Client: My target is L-cysteine desulfidase from Mucilaginibacter, possibly just one domain of it.

Target sequence: MTLEDFVNVIDDVDEDMIIFQKDNLSIGAEVALFDGEDNVNGVLIKNGVRYVYLLEVFIAKEFINDYVNSLAVKPGSAEIALRLFQYAINDA

Starting binder, a 78-residue minibinder: VDEDEEIYREFKALAERLLREADPEDRREVLKLDKRFNAFYGRQKRQGRSARKKKKTIKILRFHLNLLEGIYRRHASQ

The two are predicted to dock like this:
């Protein structure tokens, strides 16, 4: 699942989950959702795969709603995903 | 003493220490985590509490504390 795929299904995601990315944080990295249990410094190992903490789902939902509602025309899912990623990295 | 309140106090004490002692880059990361921790903790306090939901809350609070402790270890090893 990409971050863009997550944006498209975000309304169905459990808001108590946390967004992680495979191997490193980048716009194109694979996204996975975990509760964050047993992480070490924001890193989870699941079946030998390394996942790095990006952002909490409930924060992502709030950000996307605020971002989309600030615009006259709803942006595409790729543009939303990019802005969400930039927000997660910069907290701005 | 409730476990969630204990974690909250531990998080805040460590964050305050890091904001006094860490370099500017680590302080910025601490502020980012503190903002996210406060958002989560405040949200959970406004919601009703079942035993199952409280267990889930504790896991997420410990997640945030573990992240902050990682920053501390990086700072302390310099």
């Amino acid at each position: 699942m990409t971050l863009e795929d997550f944006v498209n299904v975000i309304d169905d995601v459990d808001e108590d989950m946390i967004i992680f990315q495979k191997d490193n944080l980048s716009i194109g990295a694979e996204v996975a959702l975990f509760d964050g249990e047993d992480n070490v410094n924001g890193v989870l190992i699941k079946n030998g795969v390394r996942y790095v903490y990006l952002l909490e789902v409930f924060i992502a939902k709030e950000f996307i709603n605020d971002y989309v509602n600030s615009l006259a025309v709803k942006p595409g899912s790729a543009e939303i995903a990019l802005r969400l990623f930039q927000y997660a990295i910069n907290d701005a | 003493v409730d476990e969630d309140e204990e974690i909250y106090r531990e998080f805040k004490a460590l964050a305050e220490r890091l904001l006094r002692e860490a370099d500017p880059e680590d302080r910025r990361e601490v502020l980012k985590l503190d903002k996210r921790f406060n958002a989560f903790y405040g949200r959970q306090k406004r919601q009703g509490r079942s035993a199952r939901k409280k267990k889930k809350t504790i896991k997420i609070l410990r997640f945030h504390l573990n992240l902050l402790e990682g920053i501390y270890r990086r700072h302390a090893s310099q």

What is the site like?

Consultant: The binder's second and third helices lie across a surface combining hydrophobic side chains, such as the target's F20, Y53, F58 and I59, with acidic ones, including E15, D16, E56 and D91. All structures and outcomes here reflect how a predictive model sees the interface, and none is an experimental measurement. Each variant is compared with the reference, the best design up to that point.

Client: What happens with V to M at position 1 and G to E at position 42 of the binder? Neither original residue has a steady target contact.

Consultant: The predicted effect is positive, and this variant becomes the reference. Neither new residue engages the target. Glutamate may stabilize the second helix better than flexible glycine, but the two mutations cannot be credited separately.

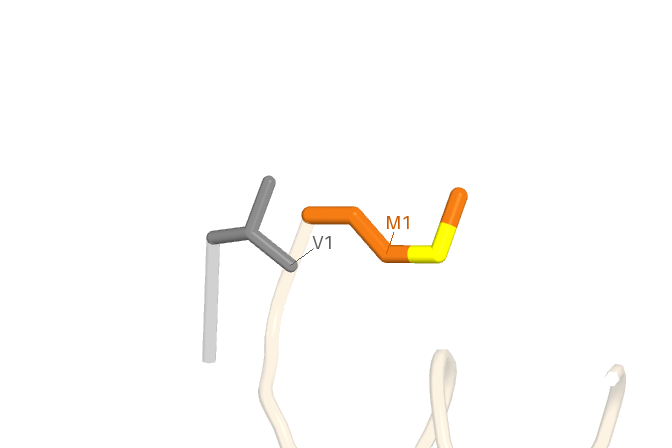
V to M at position 1, with no target residue close enough to draw; close-ups show old side chains in gray, new ones in orange and target residues in blue. Only one of the repeated predictions is pictured each time, with dashes for its possible hydrogen bonds; some don't hold up in repeat predictions, and the text doesn't count them.

Client: And A to L at position 39, in the second helix? The alanine rests against the target's F58.

Consultant: That scores above the reference and is kept. Leucine reaches both F58 and I59 on the target, probably filling hydrophobic space that alanine leaves empty.

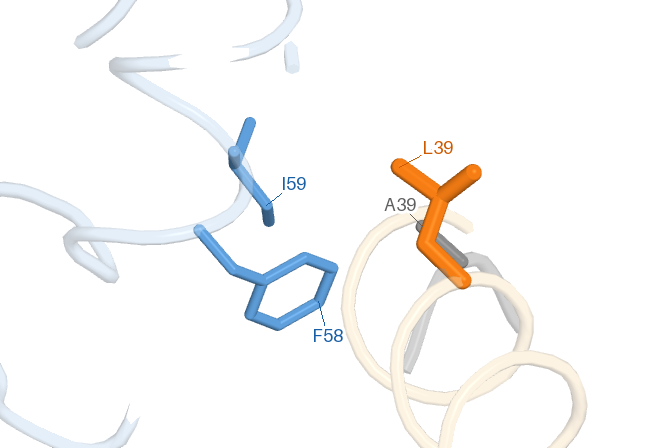
A to L at position 39, beside the target's F58 and I59.

Client: What about R to F at position 36 with N to T at position 66? The arginine hydrogen-bonds to the target's Y53 and the backbone of L54 and A88, and pairs with E56. The asparagine only grazes the target's N39 and N41.

Consultant: The predicted loss is large, and the binder has no reliable placement. Phenylalanine cannot supply arginine's hydrogen bonds, making it the likelier cause, though the paired mutation leaves that uncertain.

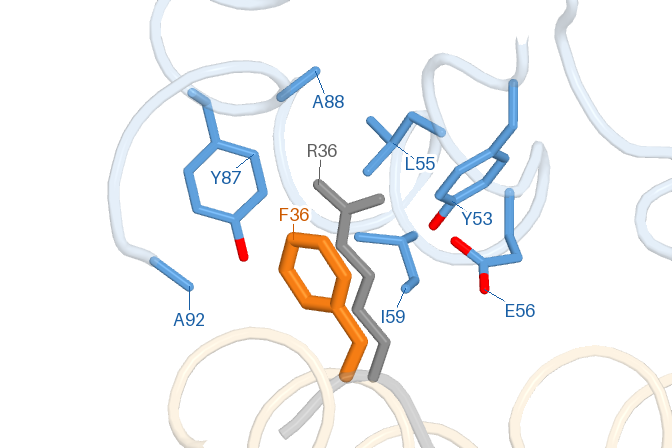
R to F at position 36, with target residues including Y53, E56 and A88.

Client: Take R to Q at position 43 with I to A at position 60. The arginine touches the target's F58 and forms salt bridges with E15 and D16, while the isoleucine leans on D16.

Consultant: This variant scores far below the reference. Glutamine keeps only the F58 contact, and alanine has no steady partner. Lost charge pairing or poorer packing around the binder's third helix could be responsible.

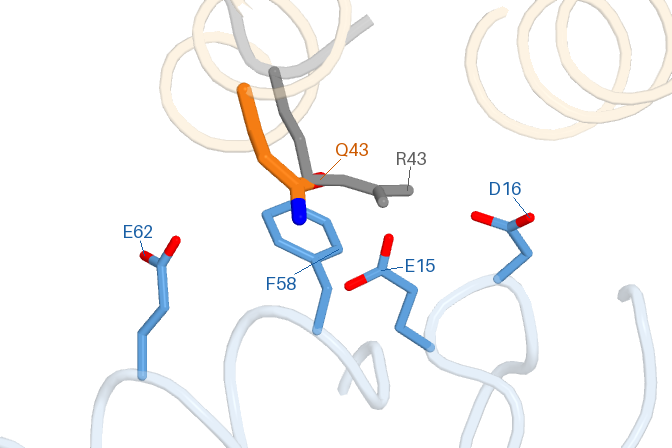
R to Q at position 43, near the target's E15, D16 and F58.

Client: How does K to R at position 35 fare? The lysine touches the target's terminal A92 and hydrogen-bonds to its backbone.

Consultant: It scores about level, so the reference stays. Arginine forms a salt bridge with the target's D91 instead, while the binder's K32 loses its hydrogen bond to the target's A88. It looks like an even trade.

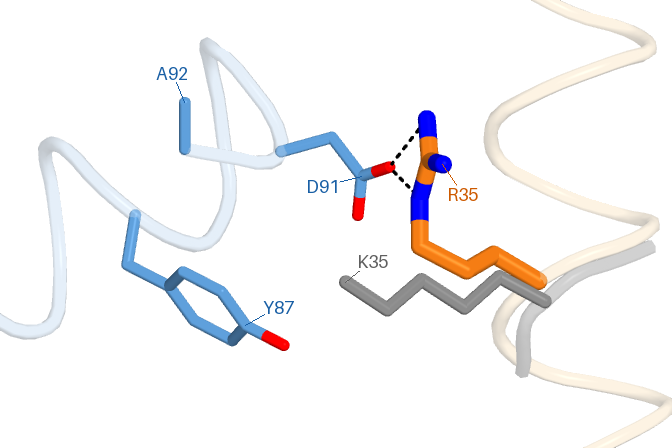
K to R at position 35, near the target's D91 and A92.

Client: And F to W at position 40, where phenylalanine sits against the target's F58?

Consultant: The predicted effect is negative. Tryptophan still meets F58, but the binder's R36 loses its salt bridge with the target's E56 and its packing against Y53 and A92. The larger ring may disturb that neighboring network.

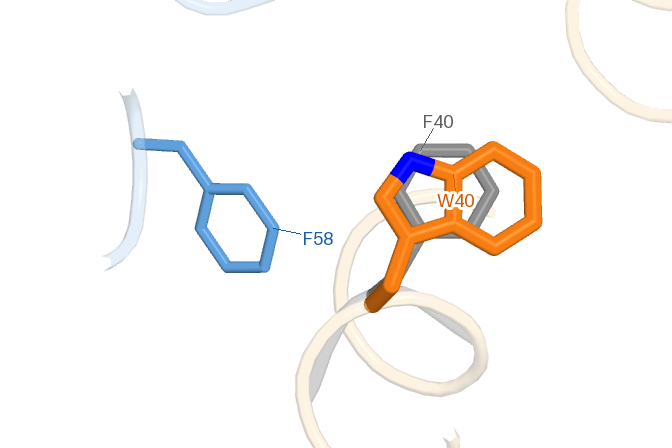
F to W at position 40, beside the target's F58.

Client: What of R to A at position 43, alone? Again, the arginine contacts the target's E15, D16 and F58.

Consultant: The prediction is essentially unchanged, and the reference stands. Alanine retains F58, while the binder's R49 and K53 form salt bridges to the acidic loop, apparently compensating. That casts suspicion on the position 60 mutation in the earlier pair, although glutamine need not behave like alanine.

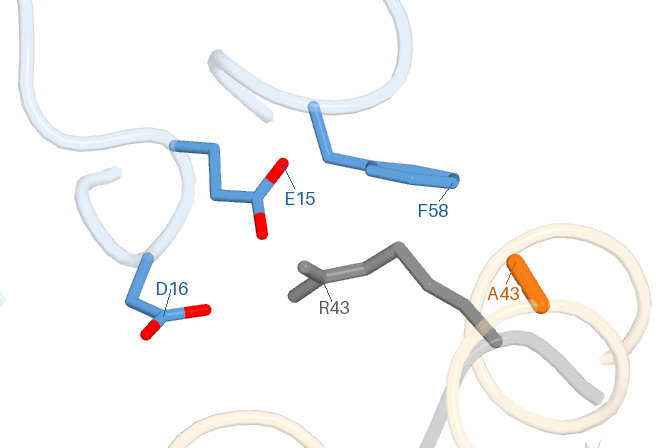
R to A at position 43, with the target's E15, D16 and F58.

Client: Now L to I at position 39? The leucine contacts the target's F58 and I59.

Consultant: This brings a predicted gain and becomes the reference. Isoleucine keeps both partners, and the binder's F40 now also reaches the target's E56 and I59. The different branching probably lets the helix settle more snugly, even though the binder's K56 gives up its salt bridges.

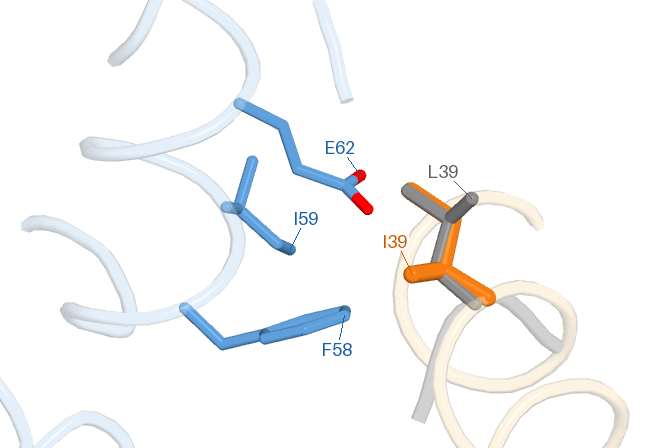
L to I at position 39, near the target's F58, I59 and E62.

Client: What about H to Y at position 64, in the third helix? The histidine hydrogen-bonds to the target's E56.

Consultant: It scores below the reference. Tyrosine keeps the bond and adds packing there, but the binder's I39 loses the target's I59, and the binder's F40 loses E56. The extra bulk may nudge the second helix away.

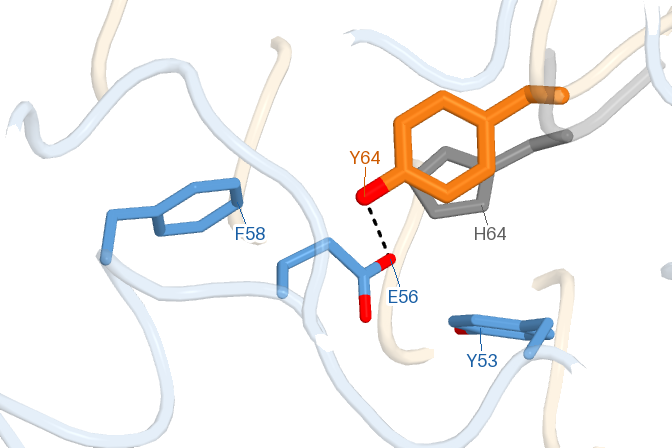
H to Y at position 64, with the target's Y53, E56 and F58.

Client: And I to Q at position 71? That isoleucine has no lasting contact with the target.

Consultant: The predicted effect is strongly negative. Glutamine makes no steady contact either, yet the binder's I39 and F40 both lose the target's I59. Isoleucine may support the binder's own core, where a polar side chain would disrupt the helix arrangement.

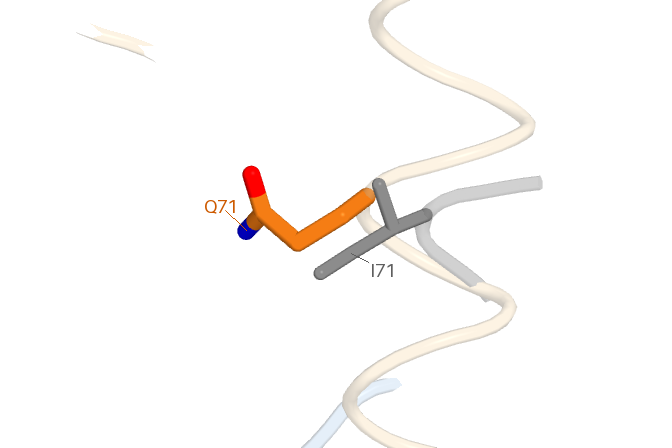
I to Q at position 71, with no target residue near enough to draw.

Client: What does K to R at position 35 do in the current reference, where the lysine has no steady partner?

Consultant: There is neither a predicted gain nor a loss, so lysine stays. Arginine again pairs with the target's D91, but a salt bridge at the edge of the site, probably exposed to water, seems to add little.

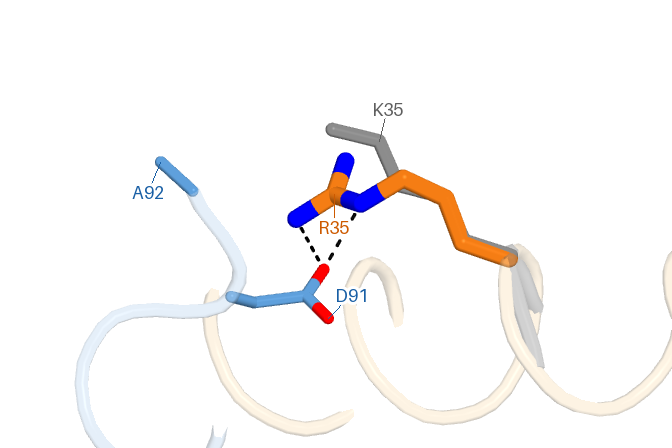
K to R at position 35, beside the target's D91 and A92.

Client: Consider H to E at position 64 with L to G at position 67. The histidine bonds to the target's E56, and the leucine lies against its N41 and Y53.

Consultant: That falls far below the reference, with no dependable binding arrangement predicted. Glutamate would face another negative charge, while glycine removes packing and can weaken a helix. Either or both could be responsible.

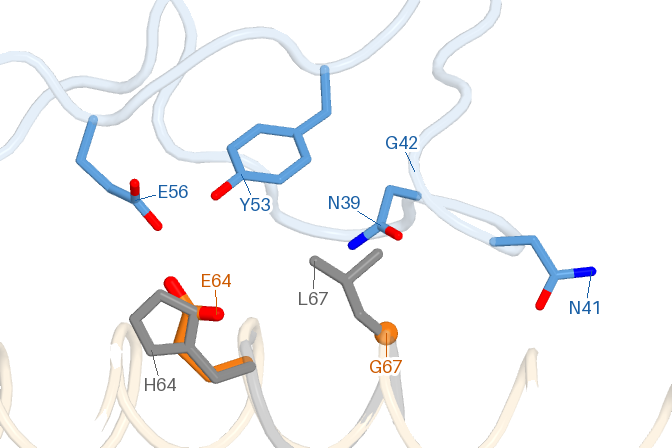
L to G at position 67 and H to E at position 64, overlaid on the earlier design's pose near the target's N41, Y53 and E56.

Client: And L to M at position 67 alone, replacing the leucine against the target's N41 and Y53?

Consultant: The result is a large predicted loss. Methionine keeps both contacts and adds the target's G42, but the binder's I39 and F40 lose the target's I59. Leucine's compact, branched shape may seat the helices better than a longer, flexible chain.

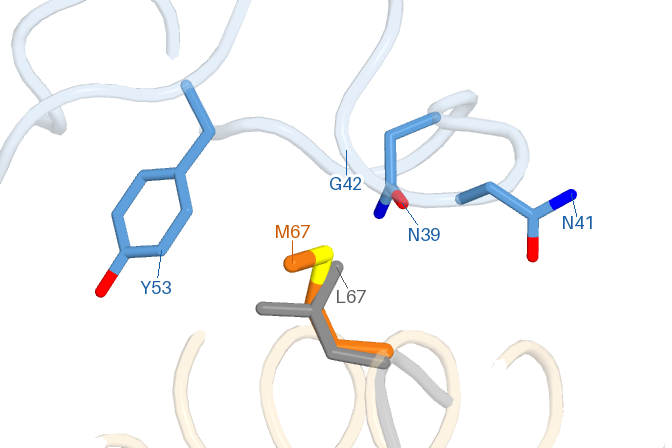
L to M at position 67, with the target's N39, N41, G42 and Y53.

Client: How about R to N at position 73? The arginine hydrogen-bonds to the target's N41.

Consultant: The variant scores below the reference. Asparagine has no steady target contact, presumably because it is too short to reach.

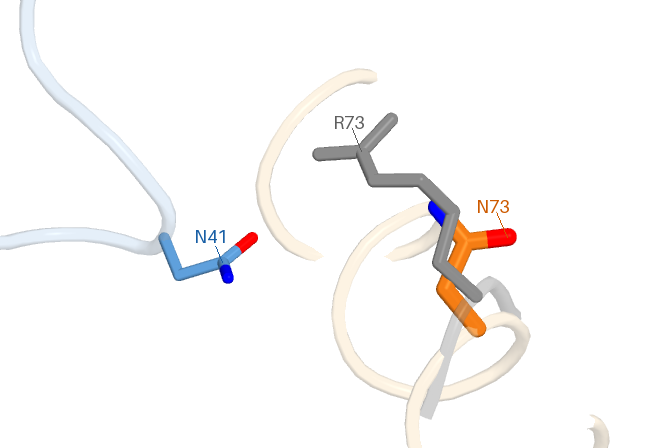
R to N at position 73, near the target's N41.

Client: And K to G at position 56? This binder lysine rests against the target's D16.

Consultant: The predicted effect is neutral, and the reference is retained. Glycine only brushes D16, so the lysine's contact appears dispensable.

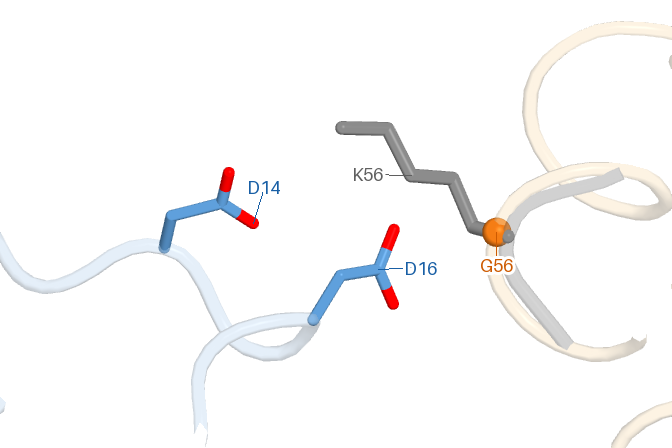
K to G at position 56, near the target's D14 and D16.

Client: What about R to F at position 73, in place of the arginine bonded to the target's N41?

Consultant: That gives a predicted loss. Phenylalanine finds no steady partner. Together with the asparagine result, this suggests the position needs both reach and a hydrogen-bond donor.

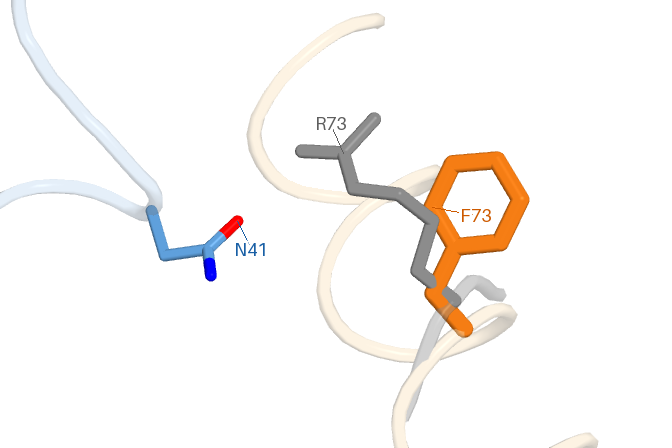
R to F at position 73, with the target's N41.

Client: And R to M at position 36? Here arginine hydrogen-bonds to the target's Y53 and the backbone of L54 and A88, and lies against L55 and I59.

Consultant: The predicted effect is severely negative, leaving no credible docking position. Methionine is long but lacks arginine's hydrogen-bonding tip. This single mutation supports the idea that those bonds anchor the binder.

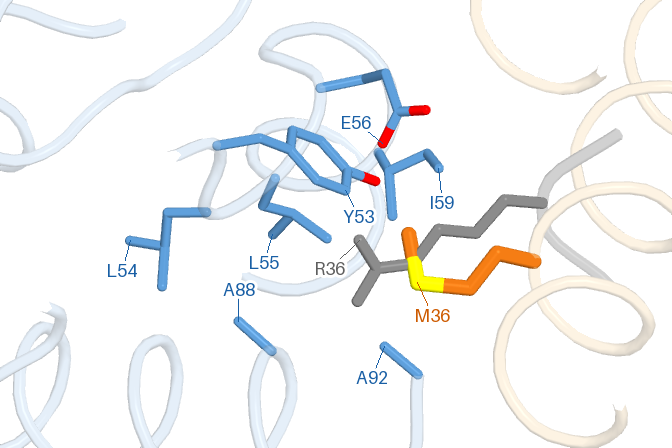
R to M at position 36, among target residues including Y53, L54 and A88.

Client: What happens with K to E at position 53? The binder's lysine forms salt bridges with the target's E15 and D16.

Consultant: It scores above the reference and replaces it. Glutamate has no steady target contact, while the binder's K56 gains a salt bridge with the target's D16. The contacts do not really explain the gain, though easing repulsion within this positively charged stretch of the binder might contribute.

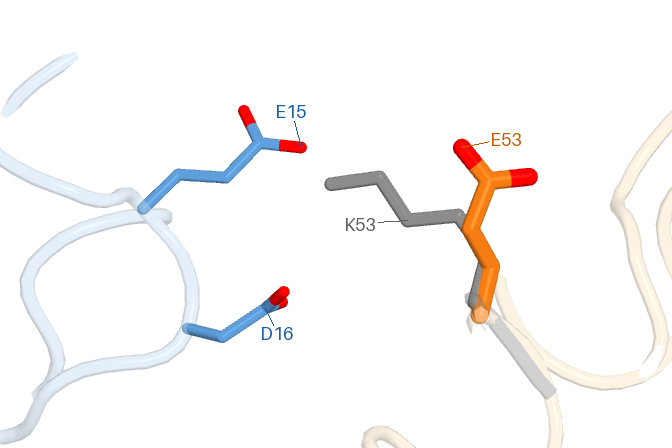
K to E at position 53, near the target's E15 and D16.

Client: Which design comes out best overall?

Consultant: That one, which scores far above the start and has a confidently predicted interface. It carries M1, I39, E42 and E53.

Final sequence: MDEDEEIYREFKALAERLLREADPEDRREVLKLDKRFNIFYERQKRQGRSAREKKKTIKILRFHLNLLEGIYRRHASQ

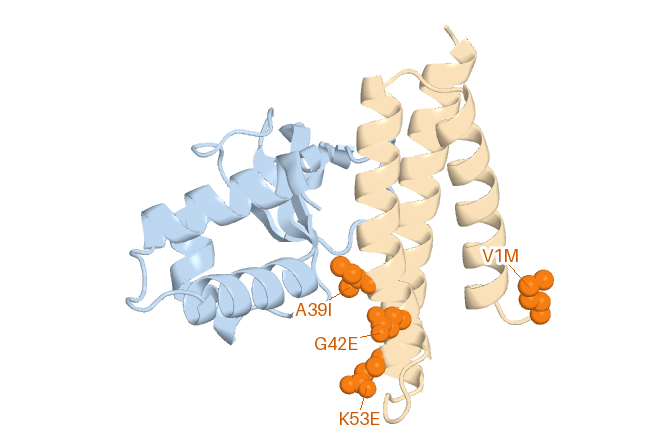
The final complex, with the target in pale blue, the binder in pale orange and side chains that differ from the start as orange spheres.

Client: So what does this target want from a binder?

Consultant: The predictions favor arginine at binder position 36, hydrogen-bonding to the target's Y53 and backbone. Beside it, they favor closely fitted hydrophobic side chains, isoleucine at 39 and phenylalanine at 40, over the target's F58 and I59.

On the binder's third helix, they favor H64 facing the target's E56, L67 against its Y53, and R73 reaching its N41. The binder's F63 covers the target's I18, F20 and Y53, though no variant probes its importance. The binder's I71 is worth keeping despite making no steady contact.

Charged contacts around the rim look more negotiable: binder positions 35, 43 and 56 each tolerate a substitution, and glutamate is preferred to lysine at 53. The predictions argue against removing the hydrogen-bond donors at 36 or 73, putting bulkier rings at 40 or 64, lengthening the side chain at 67, or making 71 polar.